# Substitutions in a minibinder against a Hymenobacter STAS/SEC14 domain-containing protein

The binder covered an exposed strand edge and the neighbouring helices of a STAS/SEC14 domain-containing protein from Hymenobacter. The helical surface combined alanines, leucines and aromatic residues with several charged side chains.

Target sequence: MLTELTNGFGKVYLTIDYDAANRWVHNNWIGYQTYTGVLAGADACLFPIRENHCAYLLNDNRQVLGPWDHAVEWIATNWAPRATEAGLTHFAHIVSAESLAADSARSMFLGIGGRLHMRMFSNAEEAQDWLRAAQMEAGRTK

Starting 67-residue binder: RRLRITIFDDDDDDDDDYVTVTYNFPFAPDARVLASIDFDFGIPDDSSGHSFRIEVTDDDGNTYTLR

Co-folded model of the target and the binder:
């Protein structure tokens, strides 16, 4: 099921899709991100996480333009605990290493401080492999 | 069926700060689904000067205010 978020200019800035075959929520962020847009997008993906009992998030920022630093503290202190309570355990973040969005992501990683497993990747294949490995390990321990 | 959630930043400094979330459900959403959405949207009233309002609109044109 695809969820689309549009900003006040009528542009889709985020798509959220529960990938039932791979059992992760897939976010694709596009373009410049407003502060309201980041807060709304972060919360919107909690619905499919909770409804599908999904512990895994594939969050793609490769098409993000500019930074989103002002939202980092809220994500780390407000969103991340609520995401953990919703069932999220692994947050795979894909971002271009040289981008301003990557600077924001590093700040978020530090602020989350181990509340959930977050890792940054420069390509989707490594991010997906990490999530699959986590899913296989969870199946082996129980 | 579509359920559209519009999040308004009611601060008077920036009047282009709204976003629309469009959920596509295979069934019409009911009170349980609406309550789950309301629970998941924890956007703060916060001391940064932002005040957020959330409206939900279904495909039948009904509008619900969550906050």
């Amino acid at each position: 099921m695809l969820t689309e978020l549009t900003n006040g200019f009528g542009k889709v800035y985020l798509t959220i899709d529960y990938d039932a075959a791979n059992r992760w929520v897939h976010n694709n962020w596009i373009g410049y991100q407003t502060y309201t847009g980041v807060l709304a997008g972060a919360d919107a993906c909690l619905f499919p996480i909770r409804e599908n009992h999904c512990a895994y998030l594939l969050n793609d920022n490769r098409q993000v333009l500019g930074p989103w630093d002002h939202a980092v503290e809220w994500i780390a202190t407000n969103w991340a605990p609520r995401a953990t309570e919703a069932g999220l355990t692994h947050f795979a973040h894909i971002v271009s290493a040289e981008s301003l969005a990557a600077d924001s992501a590093r700040s978020m990683f530090l602020g989350i401080g181990g509340r959930l497993h977050m890792r940054m990747f420069s390509n989707a294949e490594e991010a997906q492999d990490w999530l699959r490995a986590a899913q296989m390990e969870a199946g082996r321990t129980k | 069926r579509r359920l559209r959630i519009t999040i308004f930043d009611d601060d008077d400094d920036d009047d282009d700060d709204y976003v629309t979330v469009t959920y596509n459900f295979p069934f019409a959403p009911d009170a349980r689904v609406l309550a789950s959405i309301d629970f998941d949207f924890g956007i703060p009233d916060d001391s940064s000067g932002h005040s957020f309002r959330i409206e939900v609109t279904d495909d039948d044109g009904n509008t619900y205010t969550l906050r």

The binder's second strand and the loop before it formed backbone hydrogen bonds with target Glu4, Thr6 and Gly8. Its helix lay against target Phe47, and the following loop covered target Leu39, Ala40, Asp43 and Ala44.

All structures and binding outcomes here were computed, not measured. Each variant was made from, and compared with, the best design up to that point, called the incumbent.

## 1. D15P and D40T

With D15P and D40T, computed binding went up, and both were kept. In the binder's helix, Thr40 gave up the aspartate's salt bridge to target Arg50 but rested against target Phe47 as well as Leu46. Binder loop position 15 made no lasting contact before or after. Threonine's methyl group may have suited the nonpolar patch, though neither substitution was tested alone.

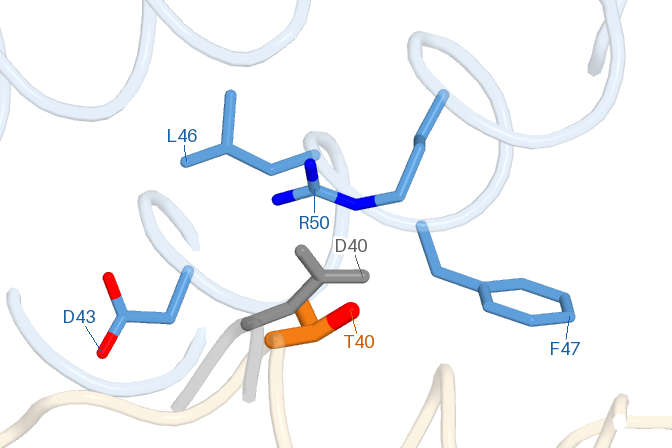
Binder D40T near target Asp43, Leu46, Phe47 and Arg50, with the old side chain gray, the new one orange and target residues blue. Throughout, dashed lines are the polar contacts of just the one model drawn; some don't hold up in repeat predictions, and the text doesn't count them.

## 2. Y23R, G42D and E55V

Y23R, G42D and E55V strengthened the modelled interaction and were carried forward. On the binder's second strand, Arg23 kept the tyrosine's packing against target Thr3 and Phe47 and added a salt bridge to Glu51. Binder loop residue Asp42 retained a backbone hydrogen bond to target Asp43 while gaining a hydrogen bond to Asn78 and a salt bridge to Arg82. Binder position 55 stayed off the interface. Either new charge pair could have helped.

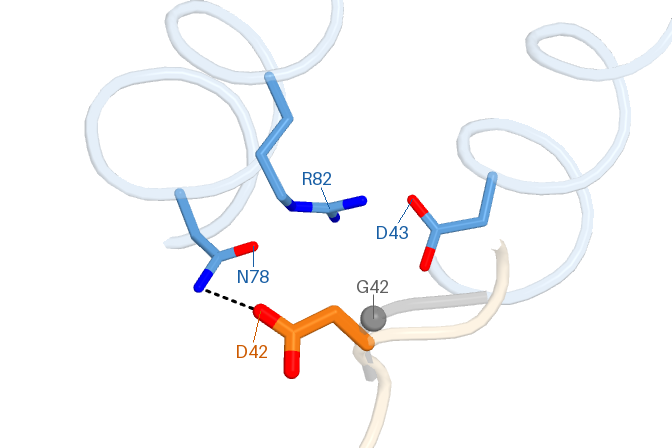
Binder G42D with target Asp43, Asn78 and Arg82.

## 3. Y18R and D42R

Computed binding fell sharply with Y18R and D42R, and the incumbent stood. The binder could not be placed reliably. Its Tyr18 had contacted target Gly8, and its Asp42 had paired with target Arg82, which a bulky, positive arginine might crowd or repel.

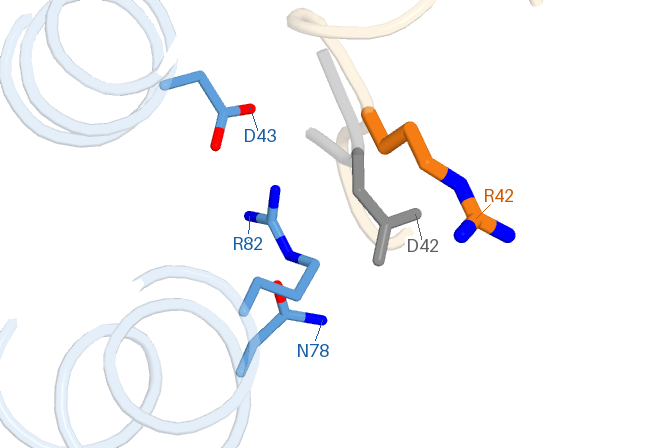
Binder D42R with target Asp43, Asn78 and Arg82.

## 4. Y18E, S36E and F39R

Y18E, S36E and F39R raised computed binding, giving a new incumbent. Binder Glu18 preserved the backbone bond to target Gly8. In the binder's helix, Glu36 packed against target Phe47, which serine had only grazed, and formed a salt bridge with Arg50. Binder Arg39, however, put a like charge beside that arginine. New contacts from binder Pro15 to target Gly8 and Phe9 may have helped offset this.

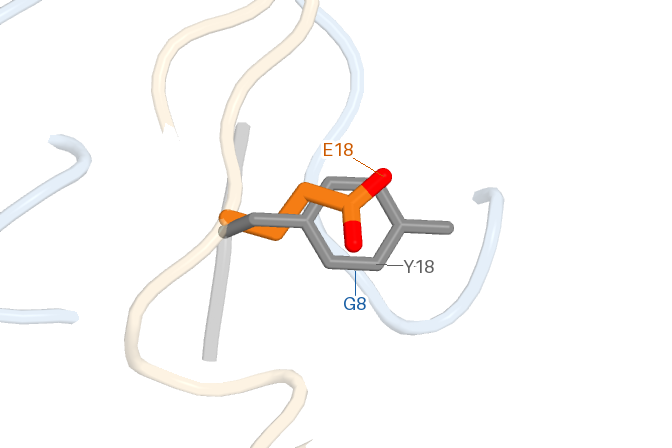
Binder Y18E beside target Gly8.

## 5. F25W and D42N

F25W and D42N left the modelled interaction about the same and were not kept. Binder Trp25 lay against target Phe47, as phenylalanine had. Binder Asn42 lost the salt bridge to target Arg82, kept the bonds to Asp43 and Asn78, and added a backbone bond to Trp74, suggesting that the bridge was replaceable.

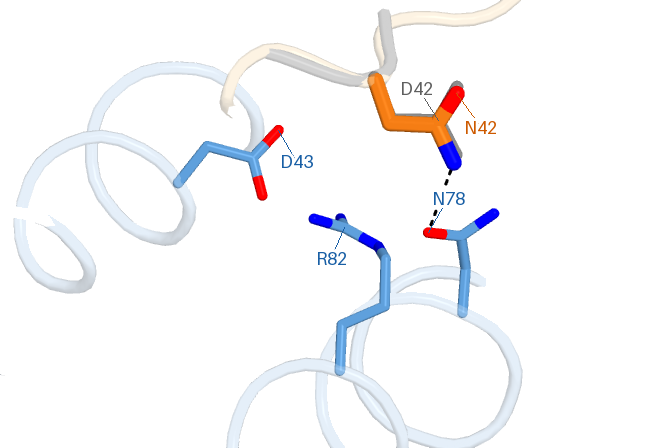
Binder D42N with target Asp43, Asn78 and Arg82.

## 6. D16S and T40K

After D16S and T40K, the modelled interaction became far weaker, and both were dropped. No dependable bound structure emerged. Binder Asp16 had touched target Phe9 and Thr34, while binder Thr40 had hydrogen-bonded to target Arg50. A long, positive lysine plausibly fitted poorly beside that arginine.

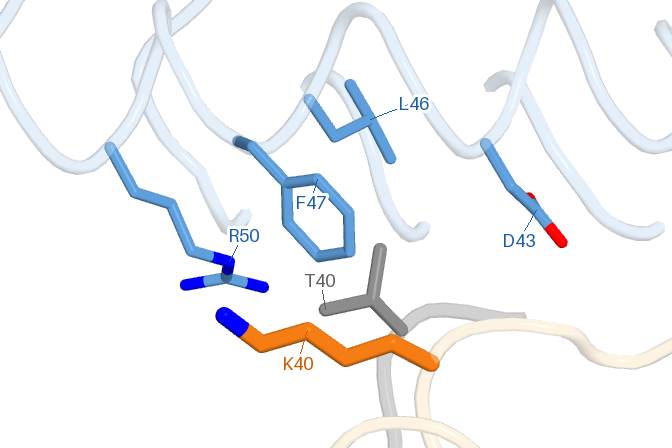
Binder T40K near target Asp43, Leu46, Phe47 and Arg50.

## 7. V19L and F52L

Computed binding went down with V19L and F52L, so the incumbent remained. Binder Leu19 kept valine's contacts with target Thr36 and Ala40 but lost Tyr13. On the binder's third strand, Leu52 scarcely reached target Thr36, where the phenylalanine ring had rested. Both sites stayed hydrophobic, so shape probably mattered.

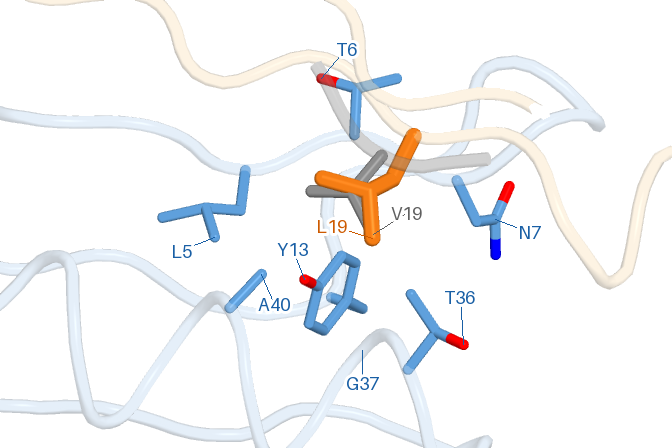
Binder V19L near target Leu5, Tyr13, Thr36 and Ala40.

## 8. T20Y, V21A and D42L

T20Y, V21A and D42L lowered computed binding greatly and were discarded. The binder's position became uncertain. Its Thr20 had paired with the backbone of target Thr6, and its Val21 had packed against target Leu5. Removing two strand-favouring, β-branched residues may have loosened this edge, while binder Leu42 could not reproduce aspartate's polar side-chain contacts.

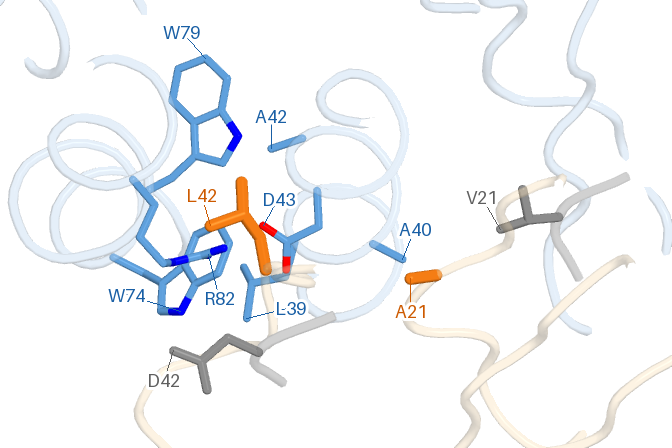
Binder D42L and V21A, laid onto the incumbent's pose, with target Leu39, Ala40, Asp43, Trp74 and Arg82.

## 9. V19I, V21M and F41W

With V19I, V21M and F41W, the modelled interaction was much weaker, and the incumbent held. No reliable complex was predicted. All three substitutions enlarged interface side chains, including binder Phe41, which had fitted against target Ala40, Asp43, Ala44 and Phe47. Overcrowding was a plausible cause.

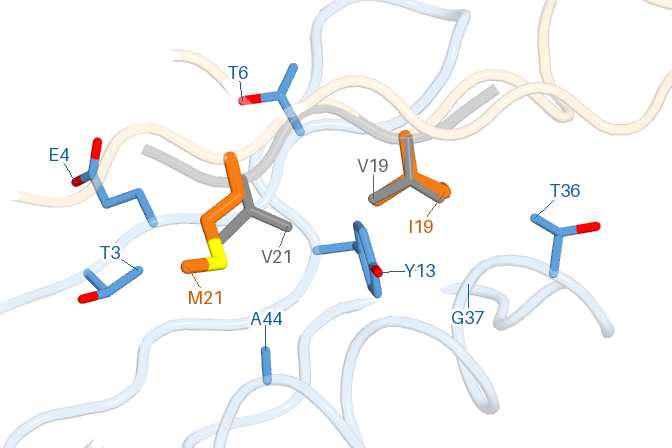
Binder V19I and V21M near target Thr6, Tyr13, Thr36 and Ala44.

## 10. P15D, R23F and R39G

P15D, R23F and R39G sent computed binding down steeply and were not retained. Binder Asp15 lost proline's backbone bond to target Gly8 and its packing against Phe9. Binder Phe23 added packing with target Met1 and Ala44 but forfeited the Glu51 salt bridge, and binder Gly39 made no lasting contact. The losses apparently outweighed both the relief of like charges at target Arg50 and a new bridge from binder Arg32 to target Glu51.

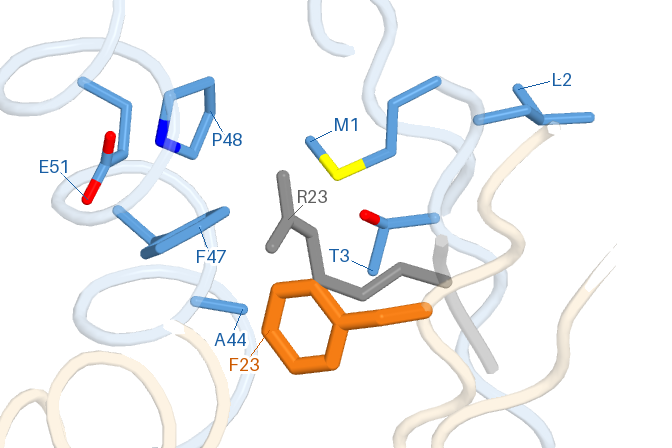
Binder R23F with target Met1, Thr3, Ala44, Phe47 and Glu51.

## 11. N24D and F27T

The modelled interaction got stronger with N24D and F27T, and both joined the incumbent. Binder strand residue 24 touched target Met1 before and after, and binder loop residue 27 remained off the interface. The contacts did not explain the gain.

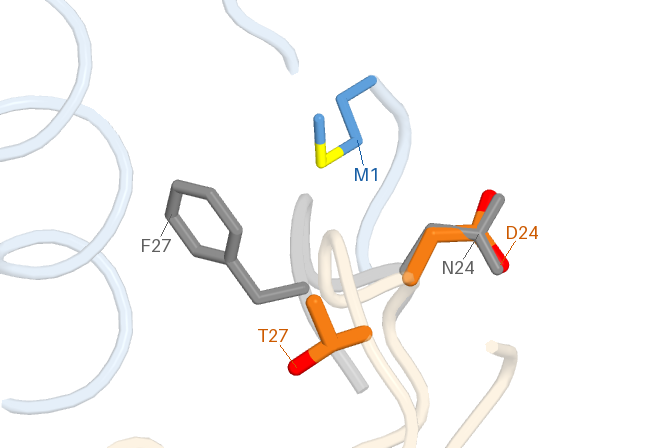
Binder N24D and F27T with target Met1.

## 12. D16E and T20R

Computed binding was essentially unchanged by D16E and T20R, which were set aside. Binder residue 16 moved from target Thr34 to Phe9. Binder Arg20 kept the backbone bond to target Thr6 and reached Gly8, while binder Glu18 lost its bond to that glycine. These exchanges may have cancelled out.

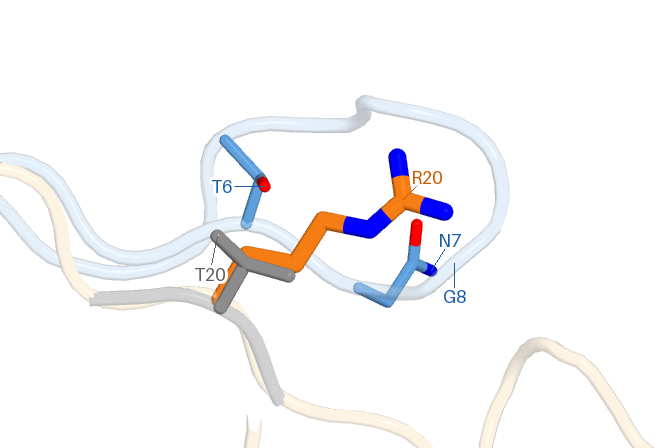
Binder T20R beside target Thr6, Asn7 and Gly8.

## 13. F25L and E36D

F25L and E36D weakened the modelled interaction, and neither was kept. Binder Leu25 lost the ring's contact with target Phe47. The shorter binder Asp36 still touched target Phe47, but no longer paired with Arg50 and sat near the like-charged Glu51. Binder Arg23 also lost its hydrogen bond to target Thr3. Reduced reach at either substituted site could have been responsible.

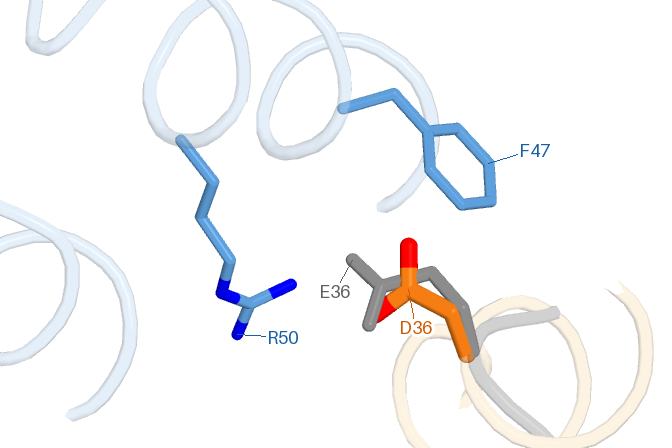
Binder E36D with target Phe47 and Arg50.

## 14. D16F and I43L

With D16F and I43L, computed binding rose, and this variant became the incumbent. Where binder Asp16 had touched target Thr34, Phe16 also lay against Asn7, Phe9 and Tyr32, a partly aromatic patch likely to suit a ring. Binder Leu43 maintained contact with target Leu39. Binder His50 and Phe52 gained packing with target Tyr35, although binder Glu36 lost its salt bridge.

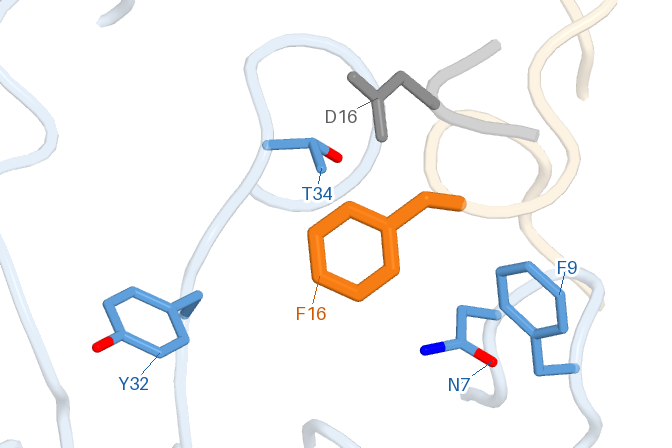
Binder D16F with target Asn7, Phe9, Tyr32 and Thr34.

## 15. I7N, R23E and F41V

I7N, R23E and F41V made the modelled interaction far weaker and were rejected. The bound arrangement could not be established. Binder Ile7 had only brushed the target. Binder Glu23 would be expected to repel target Glu51, arginine's former partner, and binder Val41 probably covered less of target Ala40 and Ala44 than phenylalanine had.

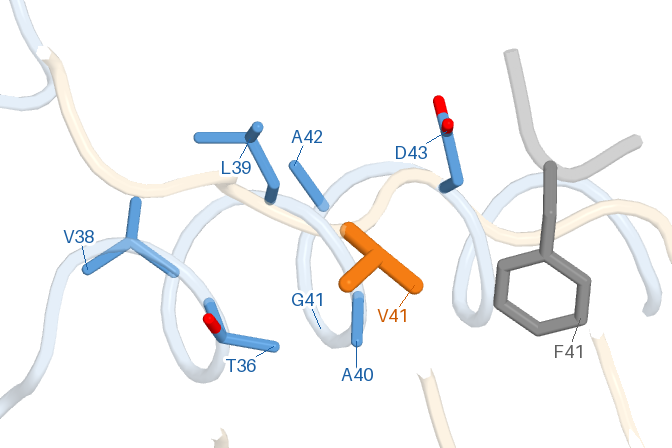
Binder F41V, laid onto the incumbent's pose, near target Leu39, Ala40 and Asp43.

## 16. T27S, D42P and F52Y

Computed binding stayed about level with T27S, D42P and F52Y, leaving the incumbent in place. Binder Pro42 touched target Arg82 without aspartate's hydrogen bonds or salt bridge. Binder Tyr52 lost target Tyr35 but hydrogen-bonded to Thr36, and binder position 27 stayed out of contact. The polar bonds at binder position 42 thus seemed dispensable or compensated.

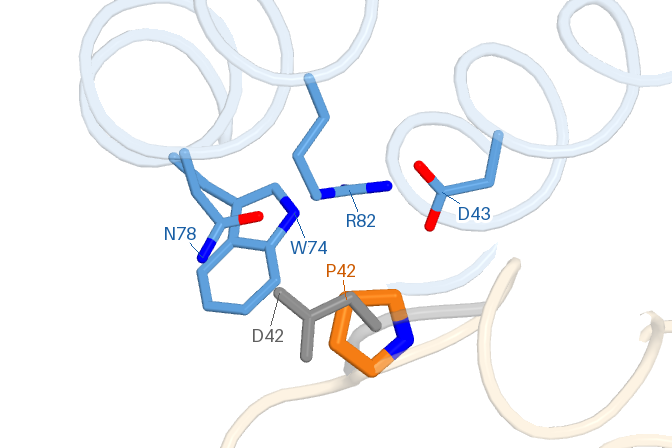
Binder D42P with target Asp43, Trp74, Asn78 and Arg82.

## 17. I7V, R23N and I37A

I7V, R23N and I37A brought a large drop in computed binding and were not adopted. No trustworthy placement was obtained. Binder Ile7 had been peripheral to the interface, whereas binder Arg23 and Ile37 had both rested on target Phe47. Their shorter replacements probably uncovered that ring, and asparagine could not form the salt bridge to target Glu51.

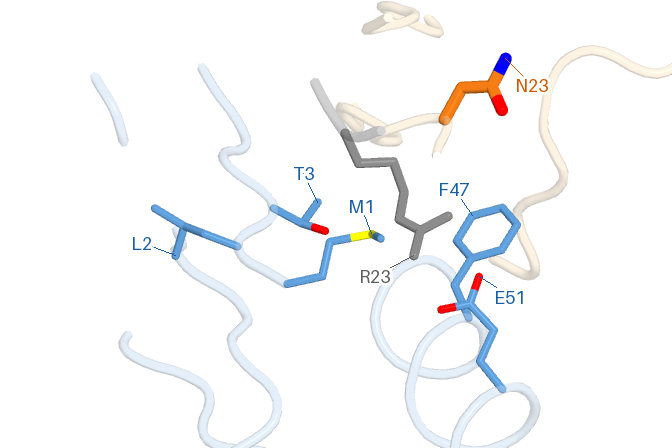
Binder R23N, laid onto the incumbent's pose, near target Thr3, Phe47 and Glu51.

## The final design and what the target wants

Variant 14 was the best overall, combining the substitutions of variants 1, 2, 4, 11 and 14. Its computed binding was far stronger than that of the starting design, and its interface was predicted with confidence.

Final sequence: RRLRITIFDDDDDDPFDEVTVTRDFPTAPDARVLAEIDRTFDLPDDSSGHSFRIVVTDDDGNTYTLR

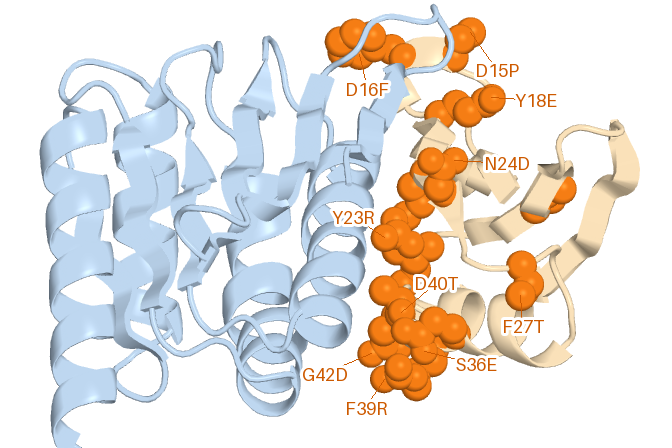
The final complex, with the target pale blue, the binder pale orange and side chains that differ from the start as orange spheres.

The predictions favoured a binder that paired its backbone with target Glu4, Thr6 and Gly8, with compact valines at binder positions 19 and 21. Binder Pro15 and an aromatic residue at 16 suited the area around target Phe9. On the helices, the favoured design surrounded target Phe47 with binder Arg23, Phe25, Glu36, Ile37, Thr40 and Phe41. Arg23 also supplied a long, positive partner for target Glu51, while binder Leu43 and Phe52 covered target Leu39, Tyr35 and Thr36. Binder position 42 accommodated aspartate, asparagine or proline.

The predictions disfavoured binder variants that enlarged the valines, resized Phe41, replaced Arg23, shortened side chains around target Phe47, or placed lysine at 40 or arginine or leucine at 42. Because every variant combined substitutions, these preferences for individual positions remain inferences.